# Side-chain substitutions in a minibinder against a TetR family regulator

The target is a TetR family transcriptional regulator from Rhodococcus.

Target sequence: MTVTTSEQQEQARSARRASDGRRRRDLLEAATSCFGELGYEATTAQAITARAGVSRATFYAYFSSREEIFGAVAGQVCQELLDAQHLEGAIVDDLREVLRATTTAVITAYFRHGAIVGLVDHRARLDPAIGDLWSSVRERLVARYARFISRIAEAGEATPCAPPATVAQTLADAQLVGSARLASASDDERAQYISDMIVMSERLIGFT

Starting binder sequence: MEEVVKILRELGVPEENIEDVASNVRNYKIFKKFGITLPEDYDDELIPLTKEQKKVLKKNGLSYAPL

A model of the two together, with the target as the first chain:
Amino acid sequence: MTVTTSEQQEQARSARRASDGRRRRDLLEAATSCFGELGYEATTAQAITARAGVSRATFYAYFSSREEIFGAVAGQVCQELLDAQHLEGAIVDDLREVLRATTTAVITAYFRHGAIVGLVDHRARLDPAIGDLWSSVRERLVARYARFISRIAEAGEATPCAPPATVAQTLADAQLVGSARLASASDDERAQYISDMIVMSERLIGFT
Amino acid sequence: MEEVVKILRELGVPEENIEDVASNVRNYKIFKKFGITLPEDYDDELIPLTKEQKKVLKKNGLSYAPL
Repeated sequence: MTVTTSEQQEQARSARRASDGRRRRDLLEAATSCFGELGYEATTAQAITARAGVSRATFYAYFSSREEIFGAVAGQVCQELLDAQHLEGAIVDDLREVLRATTTAVITAYFRHGAIVGLVDHRARLDPAIGDLWSSVRERLVARYARFISRIAEAGEATPCAPPATVAQTLADAQLVGSARLASASDDERAQYISDMIVMSERLIGFT
Repeated sequence: MEEVVKILRELGVPEENIEDVASNVRNYKIFKKFGITLPEDYDDELIPLTKEQKKVLKKNGLSYAPL
């Protein structure tokens, strides 16, 4: 009896946690769509709840404000940018192919999230919490890129045209700005941009 | 004098990796606040740390990644 009752109580708590997790994800999906379609200023709790099909009381059970849910949306997009740079189980023995695959993945992630990335970049100058997030994520992306370039040079496979940190920063900045410029471009134009950035990256890194 | 850098040197982390690891430690708190989680092996191909080095960092409140 007592053991069965404890199992029933734990099962009920687990089911409630799963339902809360699903509701939170549904709100985040609706918010991502609203921010991307309406921009930051026009996205309200009412717009988000209408999109998610829930009440405003439900919204405030999970998020205290538009600022808080935007932070969660920004975190998800930043997670995807960081994941794109880390190709688990990918080609780790061919450093040139790792560069090509990673460059493709990161620029593709910028294209996929272009509207939100643009909002995060803008809000970073207005909201110190978003500023801290964005600078830390960008610093991590650049540092990893710089370390990868250093490894290619240490392996004797390249002679970078400038210090690895400078090359990495230059390429990372170009990828962010270029992907934003091409946010409404055709699939063919985006594919060409990725191809061009790979060529330019190989030249600046100085593959032999 | 940065405490993280001192600890990393005492743990035997190669000098060429010190700044990268210290940078990762510094941004961990911000990542956690925004729900960003990275696997412990995220940078292993580039900045290898042993399980013991990671454990000592965690004990000192200097977690290199969320886990």

All structures and binding effects here are computed, and experiments might show something different.

## p.Phe34Tyr, p.Thr37Pro and p.Tyr42Arg

Consider p.Phe34Tyr, p.Thr37Pro and p.Tyr42Arg, which together greatly worsen predicted binding. In the starting binder, Phe34 rests against the target's Gly71, Ala129, Ile130 and Leu133. The backbone of Thr37 hydrogen-bonds to the target's Gln79, while Tyr42 meets its Leu82, His86 and Arg144.

The candidate cannot be placed reliably. A hydroxyl in a nonpolar patch, a proline-constrained backbone or a positive charge beside arginine could each be responsible.

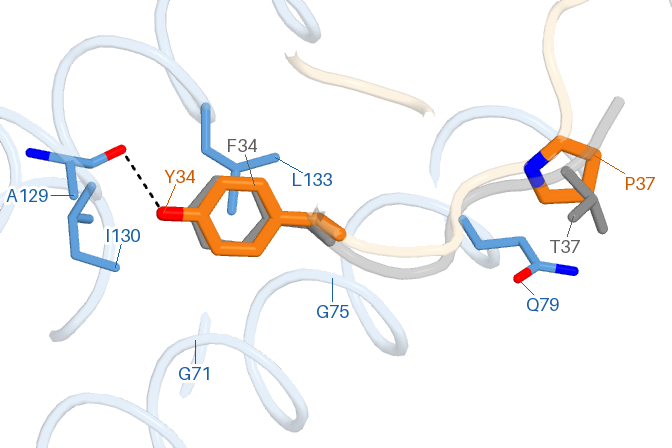
p.Phe34Tyr and p.Thr37Pro near the target's Gly71, Gln79 and Leu133, with old side chains gray, new ones orange and target residues blue. The close-ups each come from a single predicted structure, whose polar contacts are dashed; the discussion ignores those that don't recur across predictions.

## p.Lys33Phe

One would expect the p.Lys33Phe variant to bind about as tightly as the best design so far, still the starting binder. Lys33 only grazes the target's Ala129, and phenylalanine finds no lasting partner. A hydrophobic side chain presumably adds little without a surface to cover.

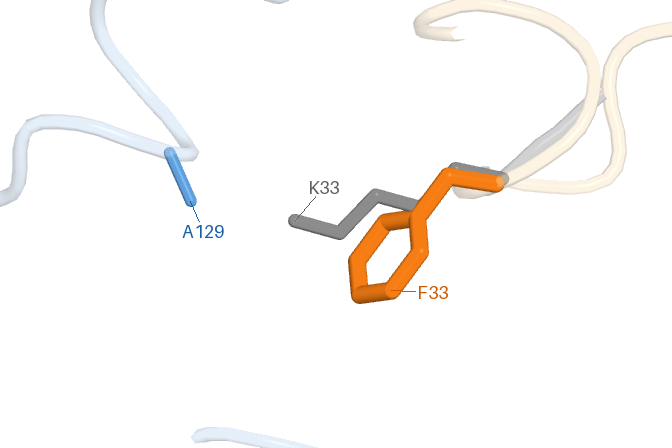
p.Lys33Phe with the target's Ala129.

## p.Phe34Ile

In the p.Phe34Ile variant, the binder's predicted hold on the target is far weaker. No dependable binding arrangement emerges, and here a single substitution is responsible. Isoleucine is hydrophobic too, but shorter and branched near the backbone. The patch around the target's Gly71 and Leu133 probably needs the reach and flat face of a ring.

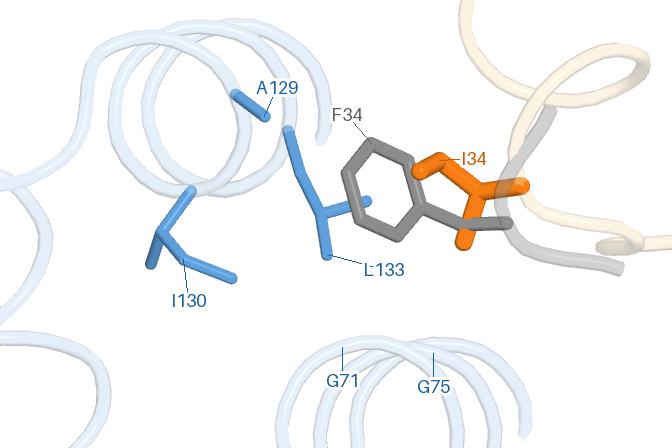
p.Phe34Ile with the target's Gly71, Ala129, Ile130 and Leu133.

## p.Phe34Arg, p.Thr37Ala and p.Leu38Glu

If p.Phe34Arg, p.Thr37Ala and p.Leu38Glu are tested together, the candidate is predicted to fall far behind the best design so far. Its position on the target is uncertain. Charges replace both the ring at position 34 and the leucine touching the target's Leu82. Burying charge against nonpolar surfaces is costly, a plausible explanation, though no substitution is isolated.

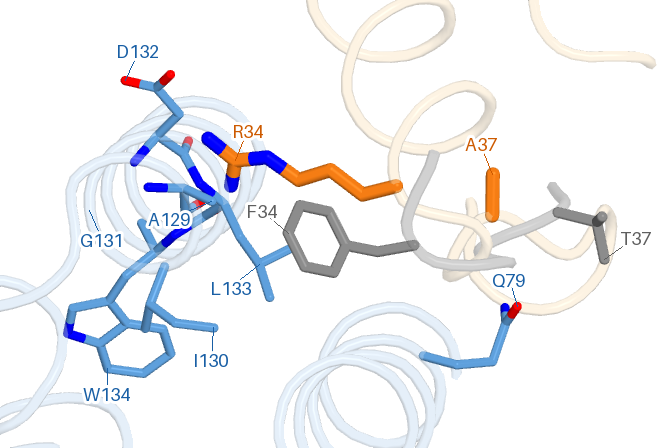
p.Phe34Arg and p.Thr37Ala, laid onto the earlier design's pose, near the target's Gln79, Ala129 and Leu133.

## p.Ser23Arg and p.Leu38Phe

The pair p.Ser23Arg and p.Leu38Phe leaves the binder's predicted hold about as it was. The binder's Arg23 meets the target's Glu139 more fully than serine does, but approaches the like charge of its Arg147. Position 38 trades the target's Leu82 for Arg140, while the binder's Ile36 picks up Leu82. Gains and losses may cancel, and neither substitution is kept.

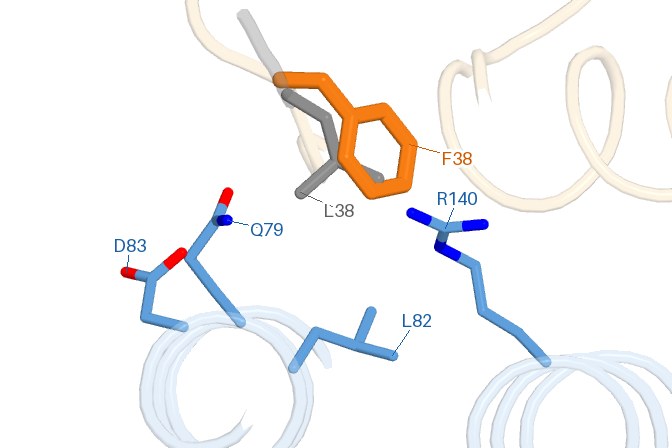
p.Leu38Phe with the target's Leu82 and Arg140.

## p.Phe31Lys

The p.Phe31Lys variant, built from the starting design, is predicted to be much the weaker binder. Phe31, in the binder's second helix, lies against the target's Leu82, Ser136, Val137 and Arg140. With lysine there, no convincing complex forms. Its charge probably suits neither the hydrophobic residues nor the neighboring arginine.

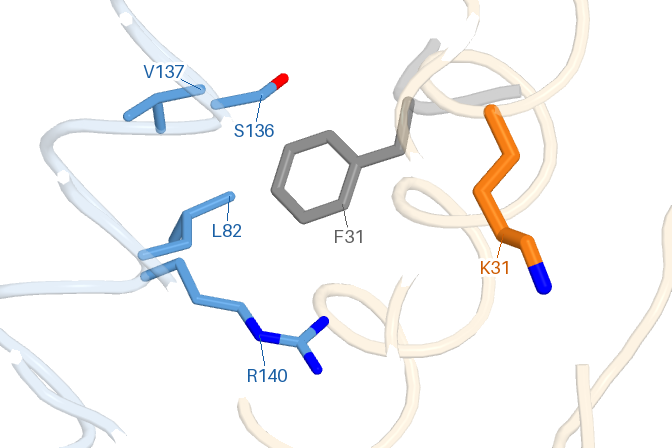
p.Phe31Lys with the target's Leu82, Ser136, Val137 and Arg140.

## p.Asn27Val, p.Phe34His and p.Tyr42Leu

Consider p.Asn27Val, p.Phe34His and p.Tyr42Leu, which together worsen predicted binding. Val27 keeps asparagine's contact with the target's Ser136. His34 still reaches the target's Gly71 and Leu133 but lets go of Ala129 and Ile130. Leu42 retains the target's Arg144, without tyrosine's hydrogen bonds.

The decline is milder than with other replacements of Phe34, perhaps because histidine keeps a flat ring, although the accompanying substitutions blur the comparison.

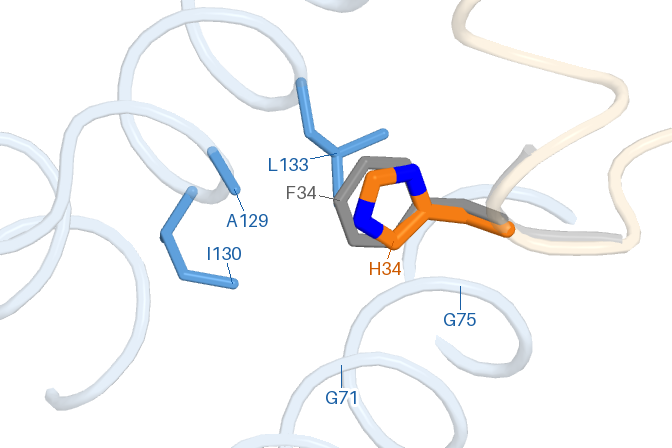
p.Phe34His with the target's Gly71, Ala129, Ile130 and Leu133.

## p.Phe31Ile and p.Glu45Ala

One would expect the variant with p.Phe31Ile and p.Glu45Ala to bind more tightly than the best design so far. Ile31 only brushes the target's Leu82, Leu133, Ser136 and Val137 but, unlike lysine, keeps the site nonpolar. Position 45 exchanges a faint contact with the target's Arg151 for packing against its Ile91.

The binder's Ile36 also gains the target's Leu82, and its Leu46 gains Leu87. The smaller side chains may let the loop settle closer, though neither can be credited alone. Both are carried forward.

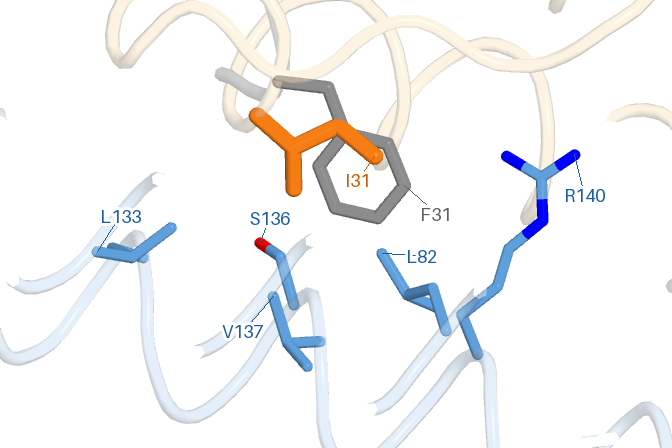
p.Phe31Ile with the target's Leu82, Leu133, Ser136 and Val137.

## p.Ile30Gln, p.Ile36Thr and p.Leu38Phe

In the variant with p.Ile30Gln, p.Ile36Thr and p.Leu38Phe, the predicted hold is far weaker. Beforehand, Ile30 leans on the target's Asp132 and Ser136, and Ile36 covers its Gly75, Cys78, Gln79 and Leu82. Afterward, the binder has no well-defined placement. Since Phe38 is tolerated in an earlier candidate, the polar replacements of the isoleucines are the likelier causes.

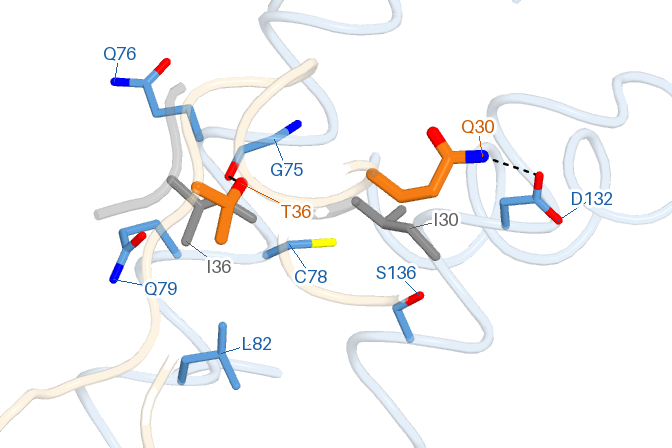
p.Ile36Thr and p.Ile30Gln with the target's Gly75, Cys78, Leu82, Asp132 and Ser136.

## p.Ala45Trp and p.Leu46Gln

If p.Ala45Trp and p.Leu46Gln are tested together, they should come out level with the best design so far in predicted binding. Position 45 moves from the target's Ile91 to its Arg151. Leu46 contacts the target's Leu87, Arg144, Arg147 and Phe148, whereas glutamine merely skims Arg147. Either tryptophan compensates or the leucine's packing matters less than it appears to. The pair is not kept.

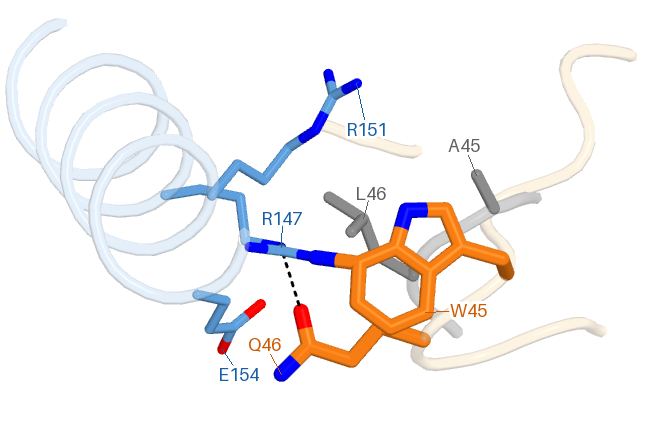
p.Ala45Trp and p.Leu46Gln near the target's Arg147 and Arg151, with the old binder laid onto the new pose.

## p.Val5Ile, p.Asn27Ala and p.Asp43Glu

Combining p.Val5Ile, p.Asn27Ala and p.Asp43Glu leaves the predicted hold essentially as it was. Position 5, in the binder's first helix, makes no lasting target contact with either side chain. Position 27 shifts from the target's Ser136 to its Arg140. Glu43 preserves aspartate's salt bridges to the target's Arg140 and Arg144, consistent with the neutral result. The candidate is set aside.

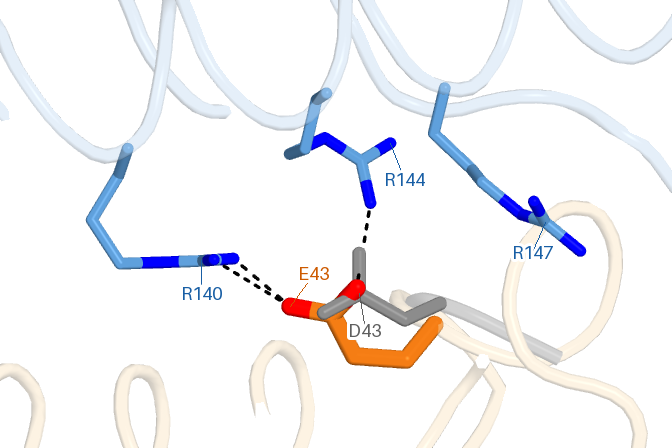
p.Asp43Glu with the target's Arg140, Arg144 and Arg147.

## p.Asp43Glu

The p.Asp43Glu variant, built from the best design so far, is predicted to be the stronger binder. Surprisingly, position 43 loses its salt bridges and has no steady partner. The binder shifts, and its Asn27 gains hydrogen bonds to the target's Glu139, Arg140 and the backbone of Ser136.

The benefit therefore seems indirect. Ala27 cannot make such side-chain hydrogen bonds, which may explain why the preceding candidate shows no gain. Glu43 is carried forward.

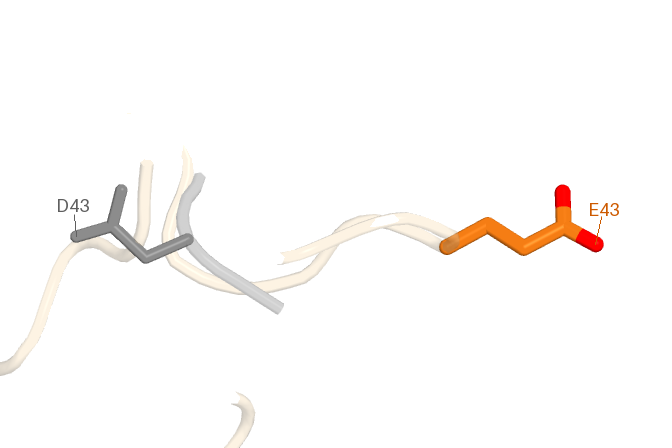
p.Asp43Glu, with the old binder laid onto the new pose and no target residue near enough to draw.

## p.Leu38Ile

Consider p.Leu38Ile, which worsens predicted binding. Leu38 now touches both Leu82 and Arg140 of the target, and isoleucine retains only Arg140. The binder's Asn27 also loses its hydrogen bonds to the target's Arg140 and Ser136 backbone. In this version of the loop, moving the side chain's branch point apparently disturbs the fit beyond the substituted residue.

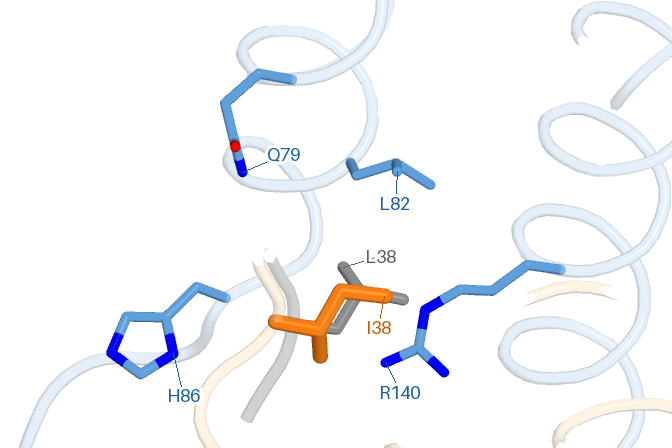
p.Leu38Ile with the target's Leu82 and Arg140.

## p.Ile36Ser, p.Pro39Ser and p.Tyr42Phe

One would expect the variant with p.Ile36Ser, p.Pro39Ser and p.Tyr42Phe to bind far more weakly than the best design so far. Ser36 hydrogen-bonds to the backbone of the target's Gly75 and still touches Gln79, but abandons Cys78 and Leu82. Position 39 loses only a glancing contact with the target's His86, and position 42 is disengaged before and after. Lost hydrophobic packing at position 36 is the likeliest cause, though altered loop flexibility could contribute.

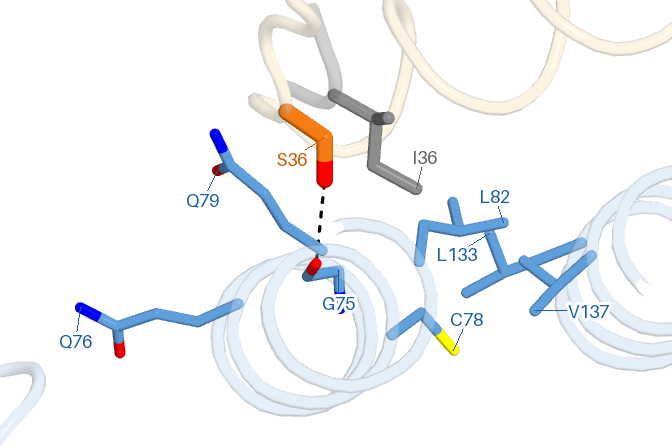
p.Ile36Ser with the target's Gly75, Cys78, Gln79 and Leu82.

## p.Thr37His, p.Leu38Ile and p.Leu46Gly

In the variant with p.Thr37His, p.Leu38Ile and p.Leu46Gly, the predicted hold is stronger. His37 preserves the backbone hydrogen bond to the target's Gln79. Ile38 sits only lightly against the target's Gln79, Leu82 and Arg140, and Gly46 gives up most of leucine's contact with its Arg147.

The new interactions lie elsewhere. The binder's Asp20 regains a salt bridge to the target's Arg147, and its Tyr42 hydrogen-bonds to the target's Asp83. Since p.Leu38Ile alone is unfavorable, its partners presumably change the setting, perhaps through glycine's flexibility. All three are carried forward.

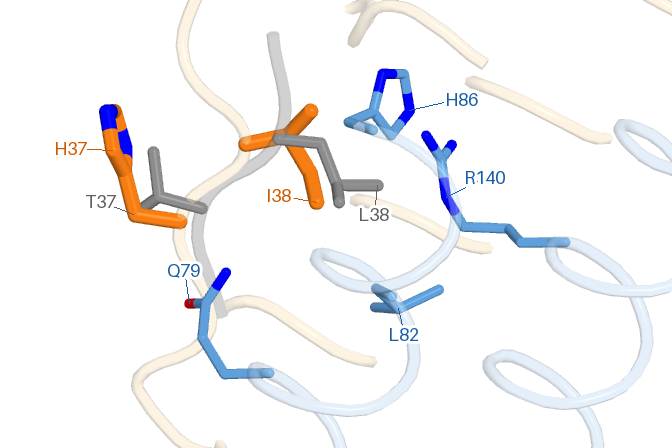
p.Leu38Ile and p.Thr37His with the target's Gln79, Leu82, His86 and Arg140.

## p.Ala22Phe, p.Ile31Ala and p.Ala45Lys

If p.Ala22Phe, p.Ile31Ala and p.Ala45Lys are tested together, predicted binding falls far behind that of the best design so far. Position 22 has no steady target contact either way. Ala31 loses isoleucine's packing against the target's Leu133 and Ser136. Lys45 loses alanine's contact with the target's Arg144 and its backbone hydrogen bond to Arg147, and the binder shifts. A cavity at position 31 and charge repulsion at position 45 are both plausible causes.

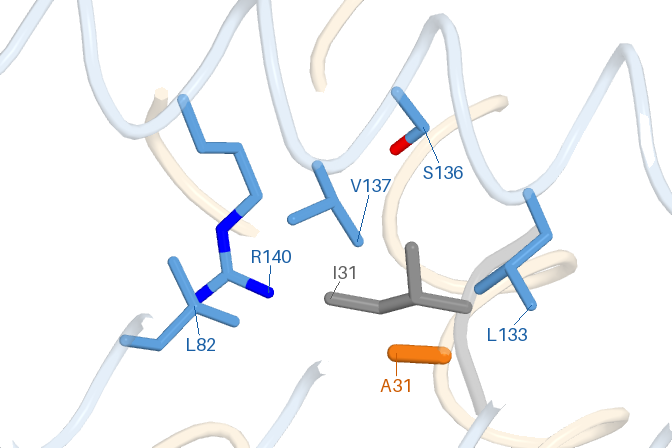
p.Ile31Ala with the target's Leu133, Ser136 and Val137.

## The resulting design and the target's preferences

The best design overall carries p.Phe31Ile, p.Thr37His, p.Leu38Ile, p.Asp43Glu, p.Glu45Ala and p.Leu46Gly. It is predicted to bind far better than the starting design, with a confidently modeled interface.

Final binder sequence: MEEVVKILRELGVPEENIEDVASNVRNYKIIKKFGIHIPEDYEDAGIPLTKEQKKVLKKNGLSYAPL

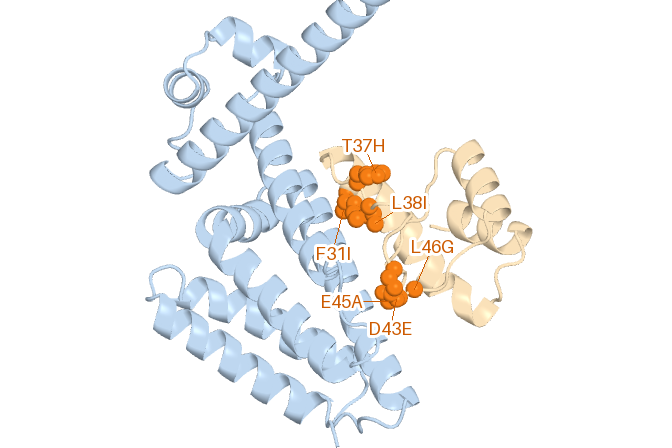
The whole final complex, with the target pale blue, the binder pale orange and side chains that differ from the start as orange spheres.

The predictions favor a hydrophobic center. The clearest requirement is phenylalanine at binder position 34, against the target's Gly71, Ala129 and Leu133. Position 31 suits a substantial nonpolar side chain such as isoleucine. Isoleucines at 36, over the target's Cys78 and Leu82, and at 30, beside its Ser136, also appear valuable, though that evidence comes from combined substitutions.

Around this center, the predictions favor polar and acidic partners. The binder's Asn27 hydrogen-bonds to the target's Ser136 and Glu139, and its Tyr42 to Asp83. Its Asp20 pairs with the target's Arg147, and its Glu43, in the final complex, with Arg144. The binder's C-terminal Pro66 and Leu67 add backbone hydrogen bonds to the target's Arg140 and Arg144. Position 37 bonds through its backbone and accepts histidine, small residues suffice at 45 and 46, and the preference at 38 depends on the surrounding loop.

The predictions argue against charged or small polar residues in the hydrophobic center, against losing the ring at 34 and, more tentatively, against positive charges facing the target's arginines.